Mutating a minibinder against an XRE family transcriptional regulator

The starting design was a 94-residue minibinder that laid its second and third helices against an XRE family transcriptional regulator from Eubacteriales, whose sequence here may be just one domain.

Target sequence: MAKVTGEKRDSLSKVEKGLGVKELKFRLSFGAEDMHYPGEMISGCKLMEKCIDCCTEMCNIRDNGDGGLIVHTEADIVDSVHMLDAVEIICWSIKDGSRSRVYGYEMYKTSEYDQKTDRSEVFDEPVLAVKGTVVFVVDDPQ

Starting design: SRAEKIRALLKKQAEALLEAEKDYPGEEGLKQLREFAQSFVKAGDPSESTLRKAAAFAMENIQENLGDIEDPEFRKYYKEMQEVMDELRELLAQ

Each effect below was judged from a modelled complex, so structures and outcomes alike were computed rather than measured. Residues belong to the binder unless labelled as the target's.

Helix 3 followed the strand spanning target K25 to F30, hydrogen bonding to it through N61 and N65. F36, F40 and F57 gathered around target L84, while the beginning of helix 2 met the helix carrying target K50, D53 and E57.

Round 1 combined N65A and E70K. N65, in helix 3, had rested against target F26 and R27 and bonded to the latter's backbone; loop residue E70 had no regular partner. The pair was predicted to impair binding severely. No reliable pose emerged, possibly because alanine cannot supply that hydrogen bond.

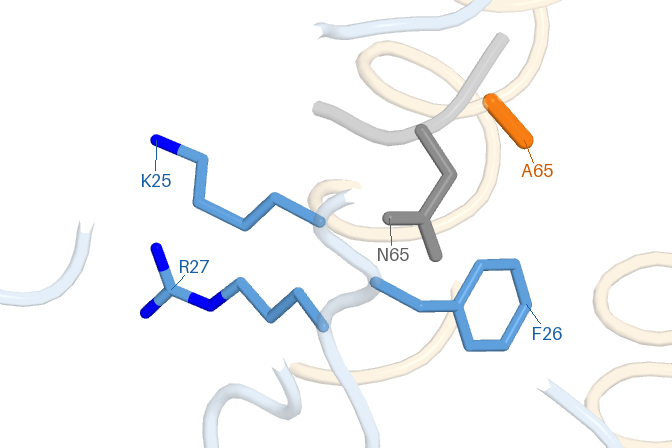
N65A overlaid on the earlier pose, with the old side chain gray, the new one orange, and target K25, F26 and R27 blue. In every panel, a dashed line is a polar contact in that particular model; the description keeps to bonds found in a majority of the models.

Round 2 tried E35Q in helix 2 and L66E in helix 3. E35 had formed a salt bridge with target K50, and L66 had grazed target R9. Predicted binding was greatly impaired, and the binder's placement became uncertain. Either removing the bridge or charging a hydrophobic position could have been responsible.

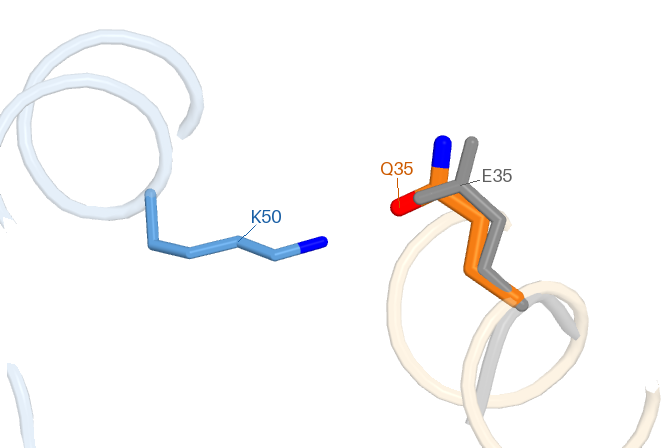
E35Q overlaid on the earlier pose beside target K50.

In round 3, E27S removed a loop's salt bridge to target R9, and Q32Y replaced a helix 2 glutamine nestled among target F26, L28, K50 and D53. Together they were predicted to impair binding sharply. There was no dependable pose to inspect, but tyrosine may have been too bulky there.

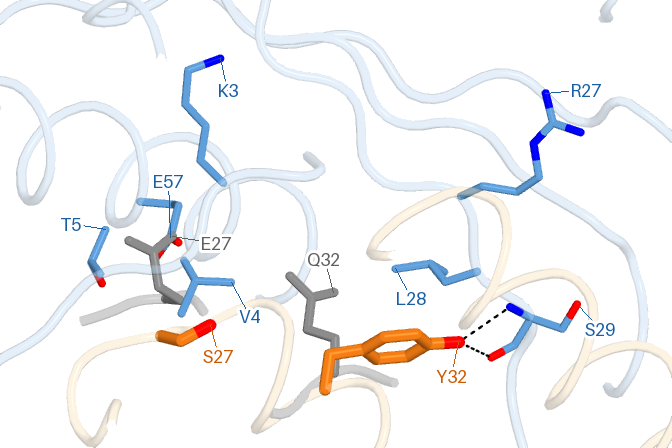
Q32Y and E27S, with target residues including R27, L28, S29 and E57.

Round 4 made one mutation, G29V, where helix 2 had only brushed target R9, F26 and E57. It was predicted to improve binding and was kept. The binder shifted, with V29 pressing against target F26 and making a backbone hydrogen bond to target E57, while L33 and N65 lost their packing against target F26. Valine probably filled space that glycine left empty, and may have stiffened the helix.

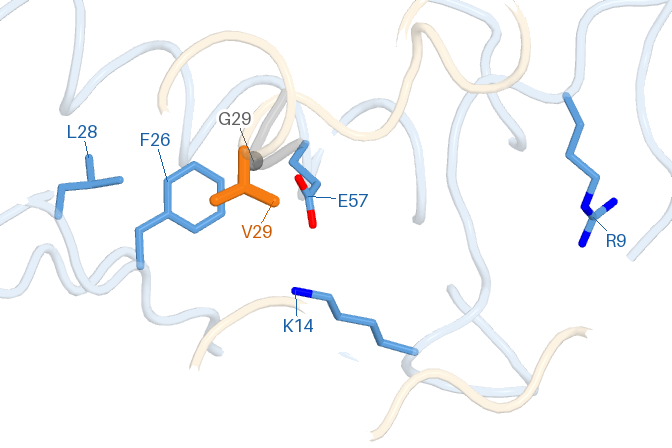
G29V with target R9, K14, F26, L28 and E57.

Round 5 added P25N and K53N to this new best design so far. Loop residue P25 had touched target K8, and K53, in helix 3, had lain against target L84 and Y113. A large impairment of binding was predicted, with no trustworthy pose. Losing proline's rigidity or lysine's reach might explain it.

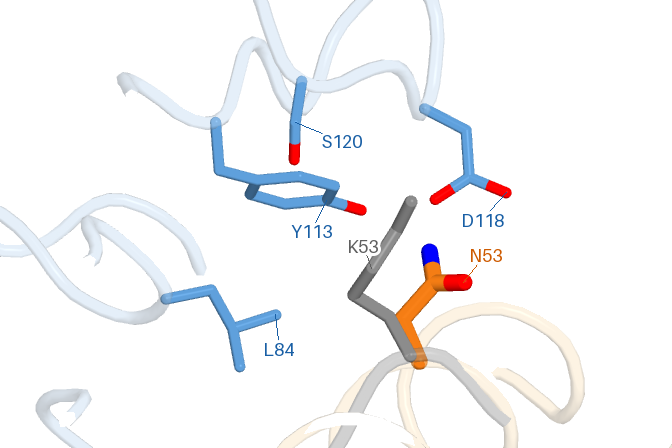
K53N overlaid on the earlier pose near target L84, Y113, D118 and S120.

Round 6 paired S39E with F57Y. S39, in helix 2, had fitted against target G31, A32 and E33, bonding to the backbone of target A32; F57, in helix 3, had touched target S29, L84 and A86. The mutations were predicted to impair binding heavily and left the pose unresolved. Glutamate may have been repelled by target E33, or tyrosine's hydroxyl may have fitted poorly.

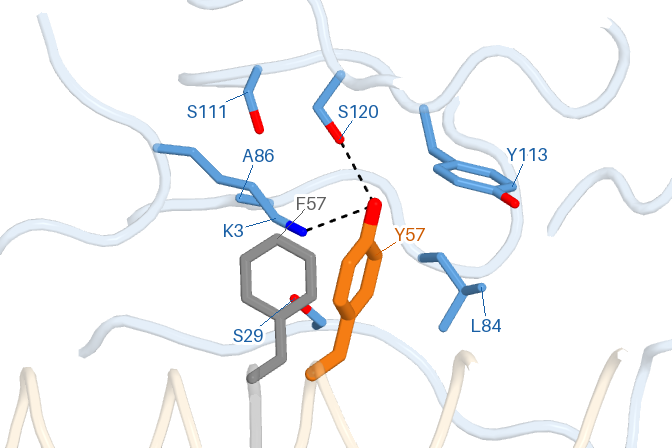
F57Y with target residues including S29, L84 and A86.

Round 7 changed the same phenylalanine through F57H, alongside E64F at a helix 3 position touching target R27. This was predicted to improve binding greatly, and both mutations were carried forward. H57 stayed against target S29 and L84 and added hydrogen bonds to the serine and to the leucine's backbone. F64 lay across target K25 and R27, and K53 gained a salt bridge to target D118, although E35 lost its own. Histidine plausibly suited a partly polar site, while phenylalanine covered the hydrocarbon stems of basic side chains, but their contributions were not separated.

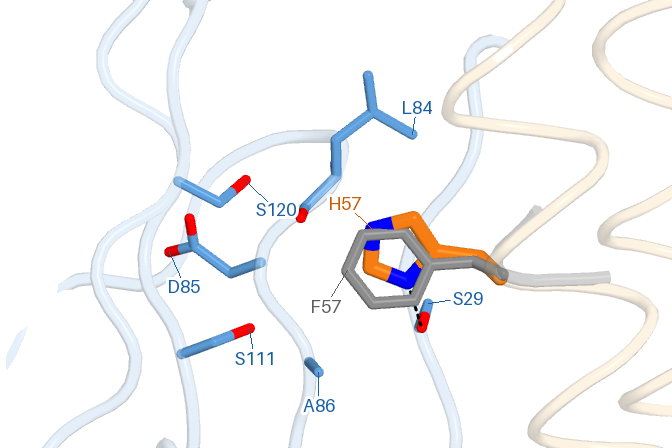
F57H with target residues including S29, L84, D85 and A86.

Round 8 introduced Y24M, at a loop position without a consistent partner, and S49K, at a helix 3 serine hydrogen bonded to target D118. Binding was predicted to be badly impaired, and the binder could not be placed reliably. Lysine may have been too long to replace serine, or Y24 may have supported its loop.

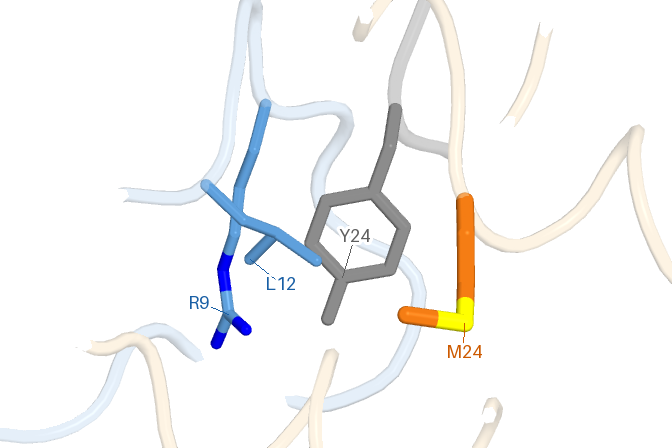
Y24M overlaid on the earlier pose near target R9 and L12.

Round 9 made F40L and K53G. F40, in helix 2, had covered target G31 and L84, while K53 had touched target Y113 and bridged to target D118. These were predicted to impair binding markedly. The binder moved, leaving L40 just skimming target G31 and A32, G53 scarcely reaching target D118, and F64 off target K25. The smaller residues probably left this region underfilled.

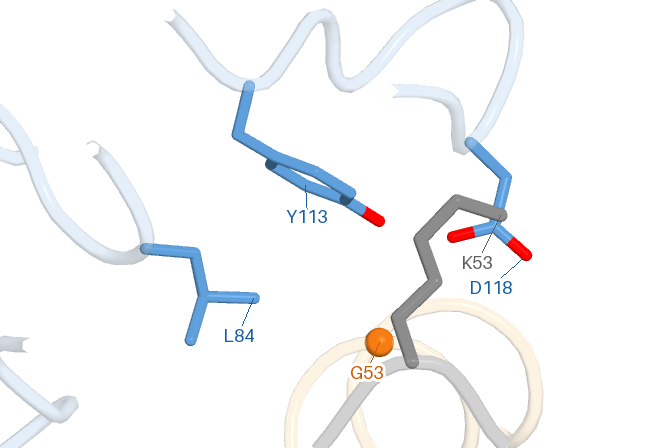
K53G with target L84, Y113 and D118.

Round 10 brought K42R in helix 2 and T50V in helix 3, where the old residues had lightly touched target E33 and L84, respectively. An improvement in binding was predicted, so both joined the best design so far. R42 had no lasting contact, V50 grazed target L84 and Y113, and D68 newly met target K14. These contacts did not clearly explain the gain.

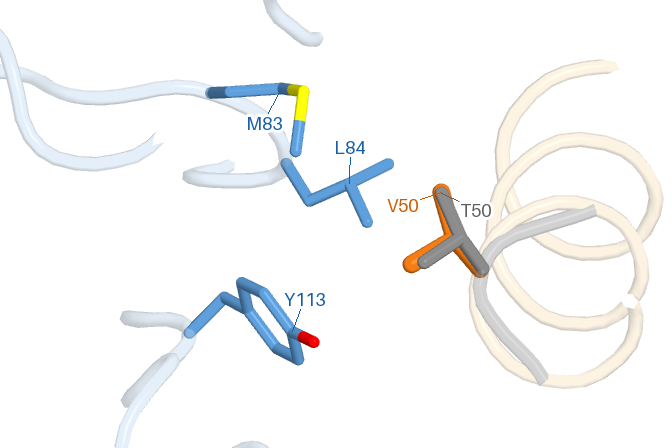
T50V with target M83, L84 and Y113.

Round 11 tested E27N and F36L. E27 had been touching target L12, near the like charge of target E57, and F36, in helix 2, had spanned target S29, F30, G31 and L84. The pair was predicted to impair binding severely. N27 hydrogen bonded to target E57, but V29 lost its bond there, and L36 reached only target S29 and F30. Losing the broad aromatic ring may have outweighed any relief of repulsion.

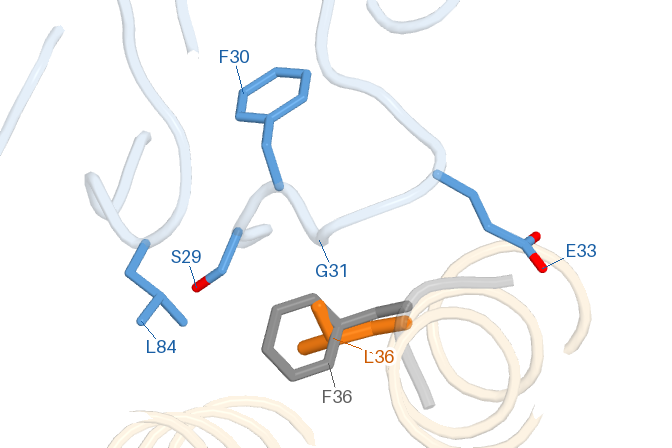
F36L with target S29, F30, G31, E33 and L84.

Round 12 combined E35A with K53F. E35 then had no stable partner, whereas K53 touched target L84 and Y113 and held target D118 by a salt bridge and a bond to its backbone. Predicted binding was impaired. A35 made no steady contact, and F53 lay against target Y113 and D118 without the polar bonds, suggesting that packing alone was a poorer fit.

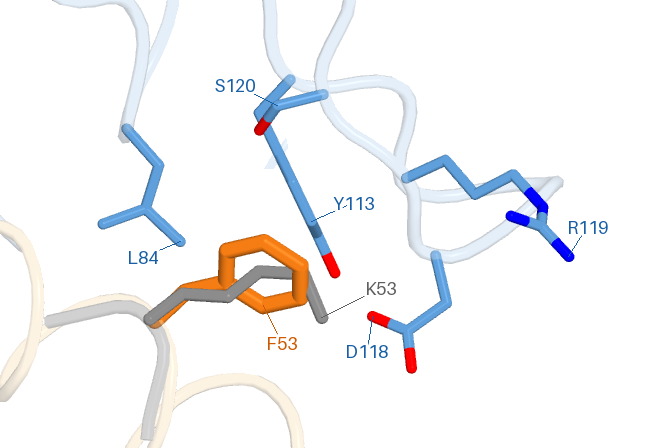
K53F with target residues including L84, Y113 and D118.

Round 13 made only A54I, at a helix 3 alanine just within reach of target L84. It was predicted to impair binding. Isoleucine gained no closer contact, while E28 came away from target T56, F40 left target G31, and S39 lost its bond to target A32. The extra bulk perhaps disturbed the seating of helix 2.

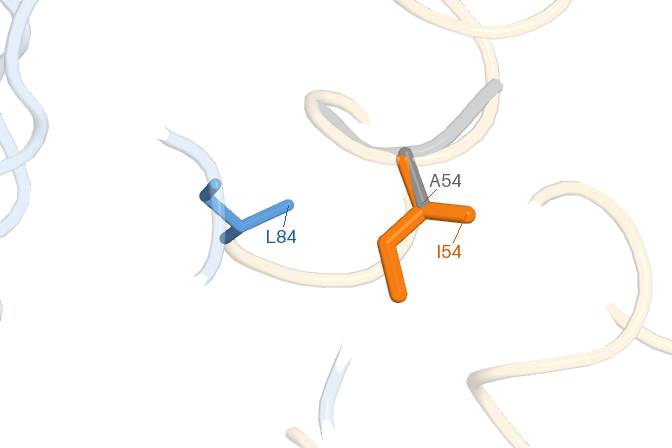
A54I beside target L84.

Round 14 tried E35H, at the still unpartnered glutamate, and H57L, at the histidine bonded to target S29 and L84. The prediction was for impaired binding. H35 found a hydrogen bond to target D34, but L57 kept only its packing against target L84, and K53 traded target D118 for target S120. This supported a role for the hydrogen bonds of H57 without isolating it.

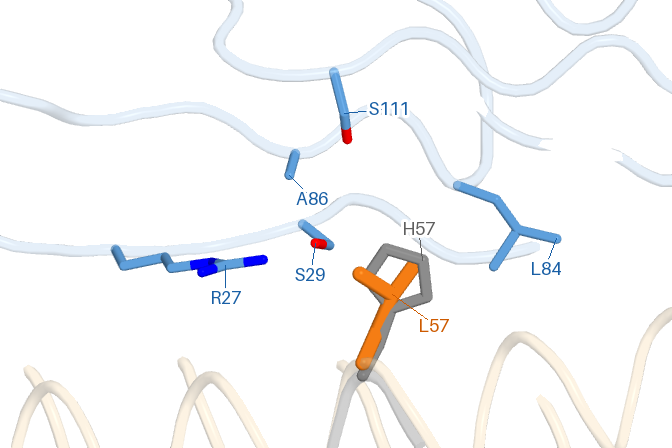
H57L with target R27, S29, L84, A86 and S111.

Round 15 reversed charges with E28K and E60R. E28, in helix 2, had touched target T56 and E57 near acidic target D53; E60, in helix 3, then lacked a steady contact. Binding was predicted to be essentially unchanged, and neither mutation was kept. K28 retained the backbone hydrogen bond to target E57 and touched target D53 without a salt bridge, while R60 stayed free. Charge apparently mattered little here, unless opposing effects cancelled.

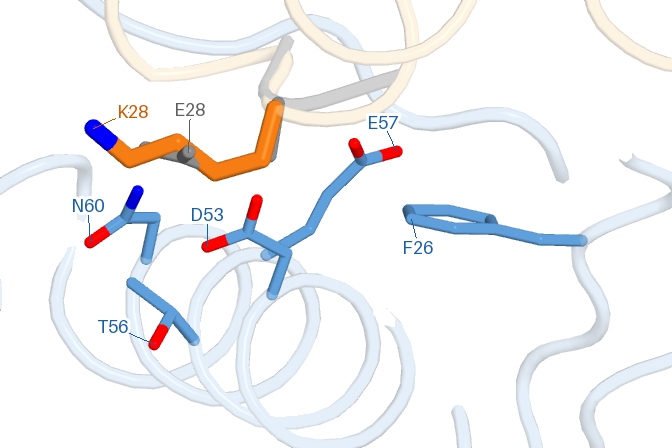
E28K with target F26, D53, T56, E57 and N60.

Round 16 paired Q32D with K53H. Q32 had been resting against target L28 and K50, and K53 against target L84, Y113 and D118. The pair was predicted to improve binding and was retained. D32 formed a salt bridge with target K50 despite the nearby negative charge of target D53, and E35 regained its bridge to the same lysine. H53 gave up the salt bridge to target D118 but kept the packing and hydrogen bonded to that residue's side chain and backbone. Either the new charge pairing or histidine's fit could have accounted for the gain.

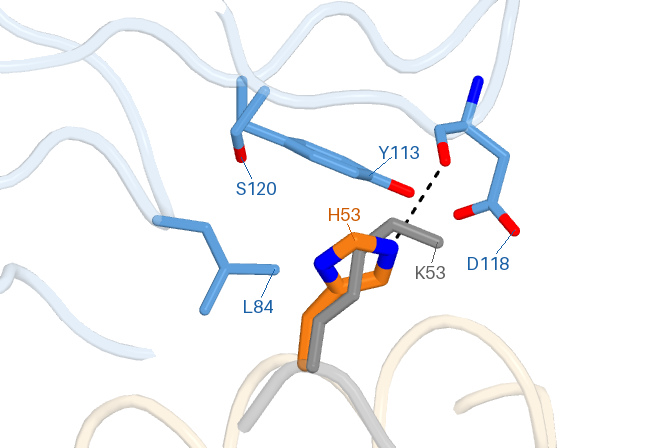
K53H with target L84, Y113, D118 and S120.

The best design overall carried G29V, Q32D, K42R, T50V, K53H, F57H and E64F. Its interface was modelled with confidence, and its predicted binding was greatly improved over the start.

Final design: SRAEKIRALLKKQAEALLEAEKDYPGEEVLKDLREFAQSFVRAGDPSESVLRHAAAHAMENIQFNLGDIEDPEFRKYYKEMQEVMDELRELLAQ

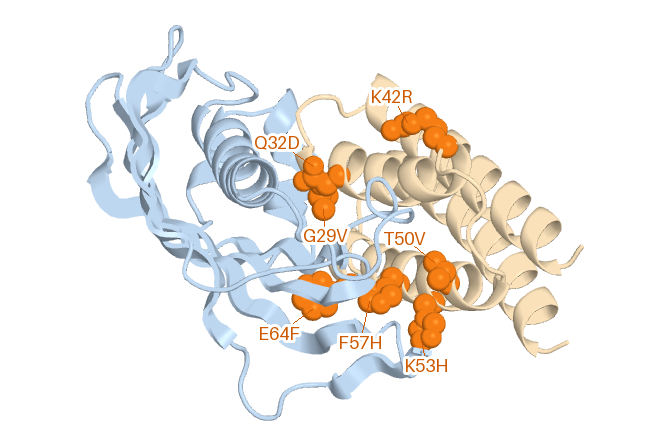
The final complex, with the target pale blue, the binder pale orange, and side chains that differ from the start as orange spheres.

Against this target, the predictions favored a hydrophobic centre bordered by hydrogen bonds. That meant phenylalanines at binder positions 36 and 40 over target G31 and L84, valine at 29 against target F26, and an aromatic ring at 64 across target K25 and R27. The preferred polar groups were histidine at 57 and asparagines at 61 and 65 along the target's strands, serine at 49 and a donor with enough reach at 53, histidine or lysine, for target D118, and acids at 32 and 35 facing target K50.

The predictions disfavored shrinking the central phenylalanines, putting nonpolar side chains in place of the donors at 53, 57 or 65, and adding bulk at 32, 39, 49 or 54. Only G29V and A54I were tested alone, so the other preferences remain inferences from paired mutations and modelled contacts.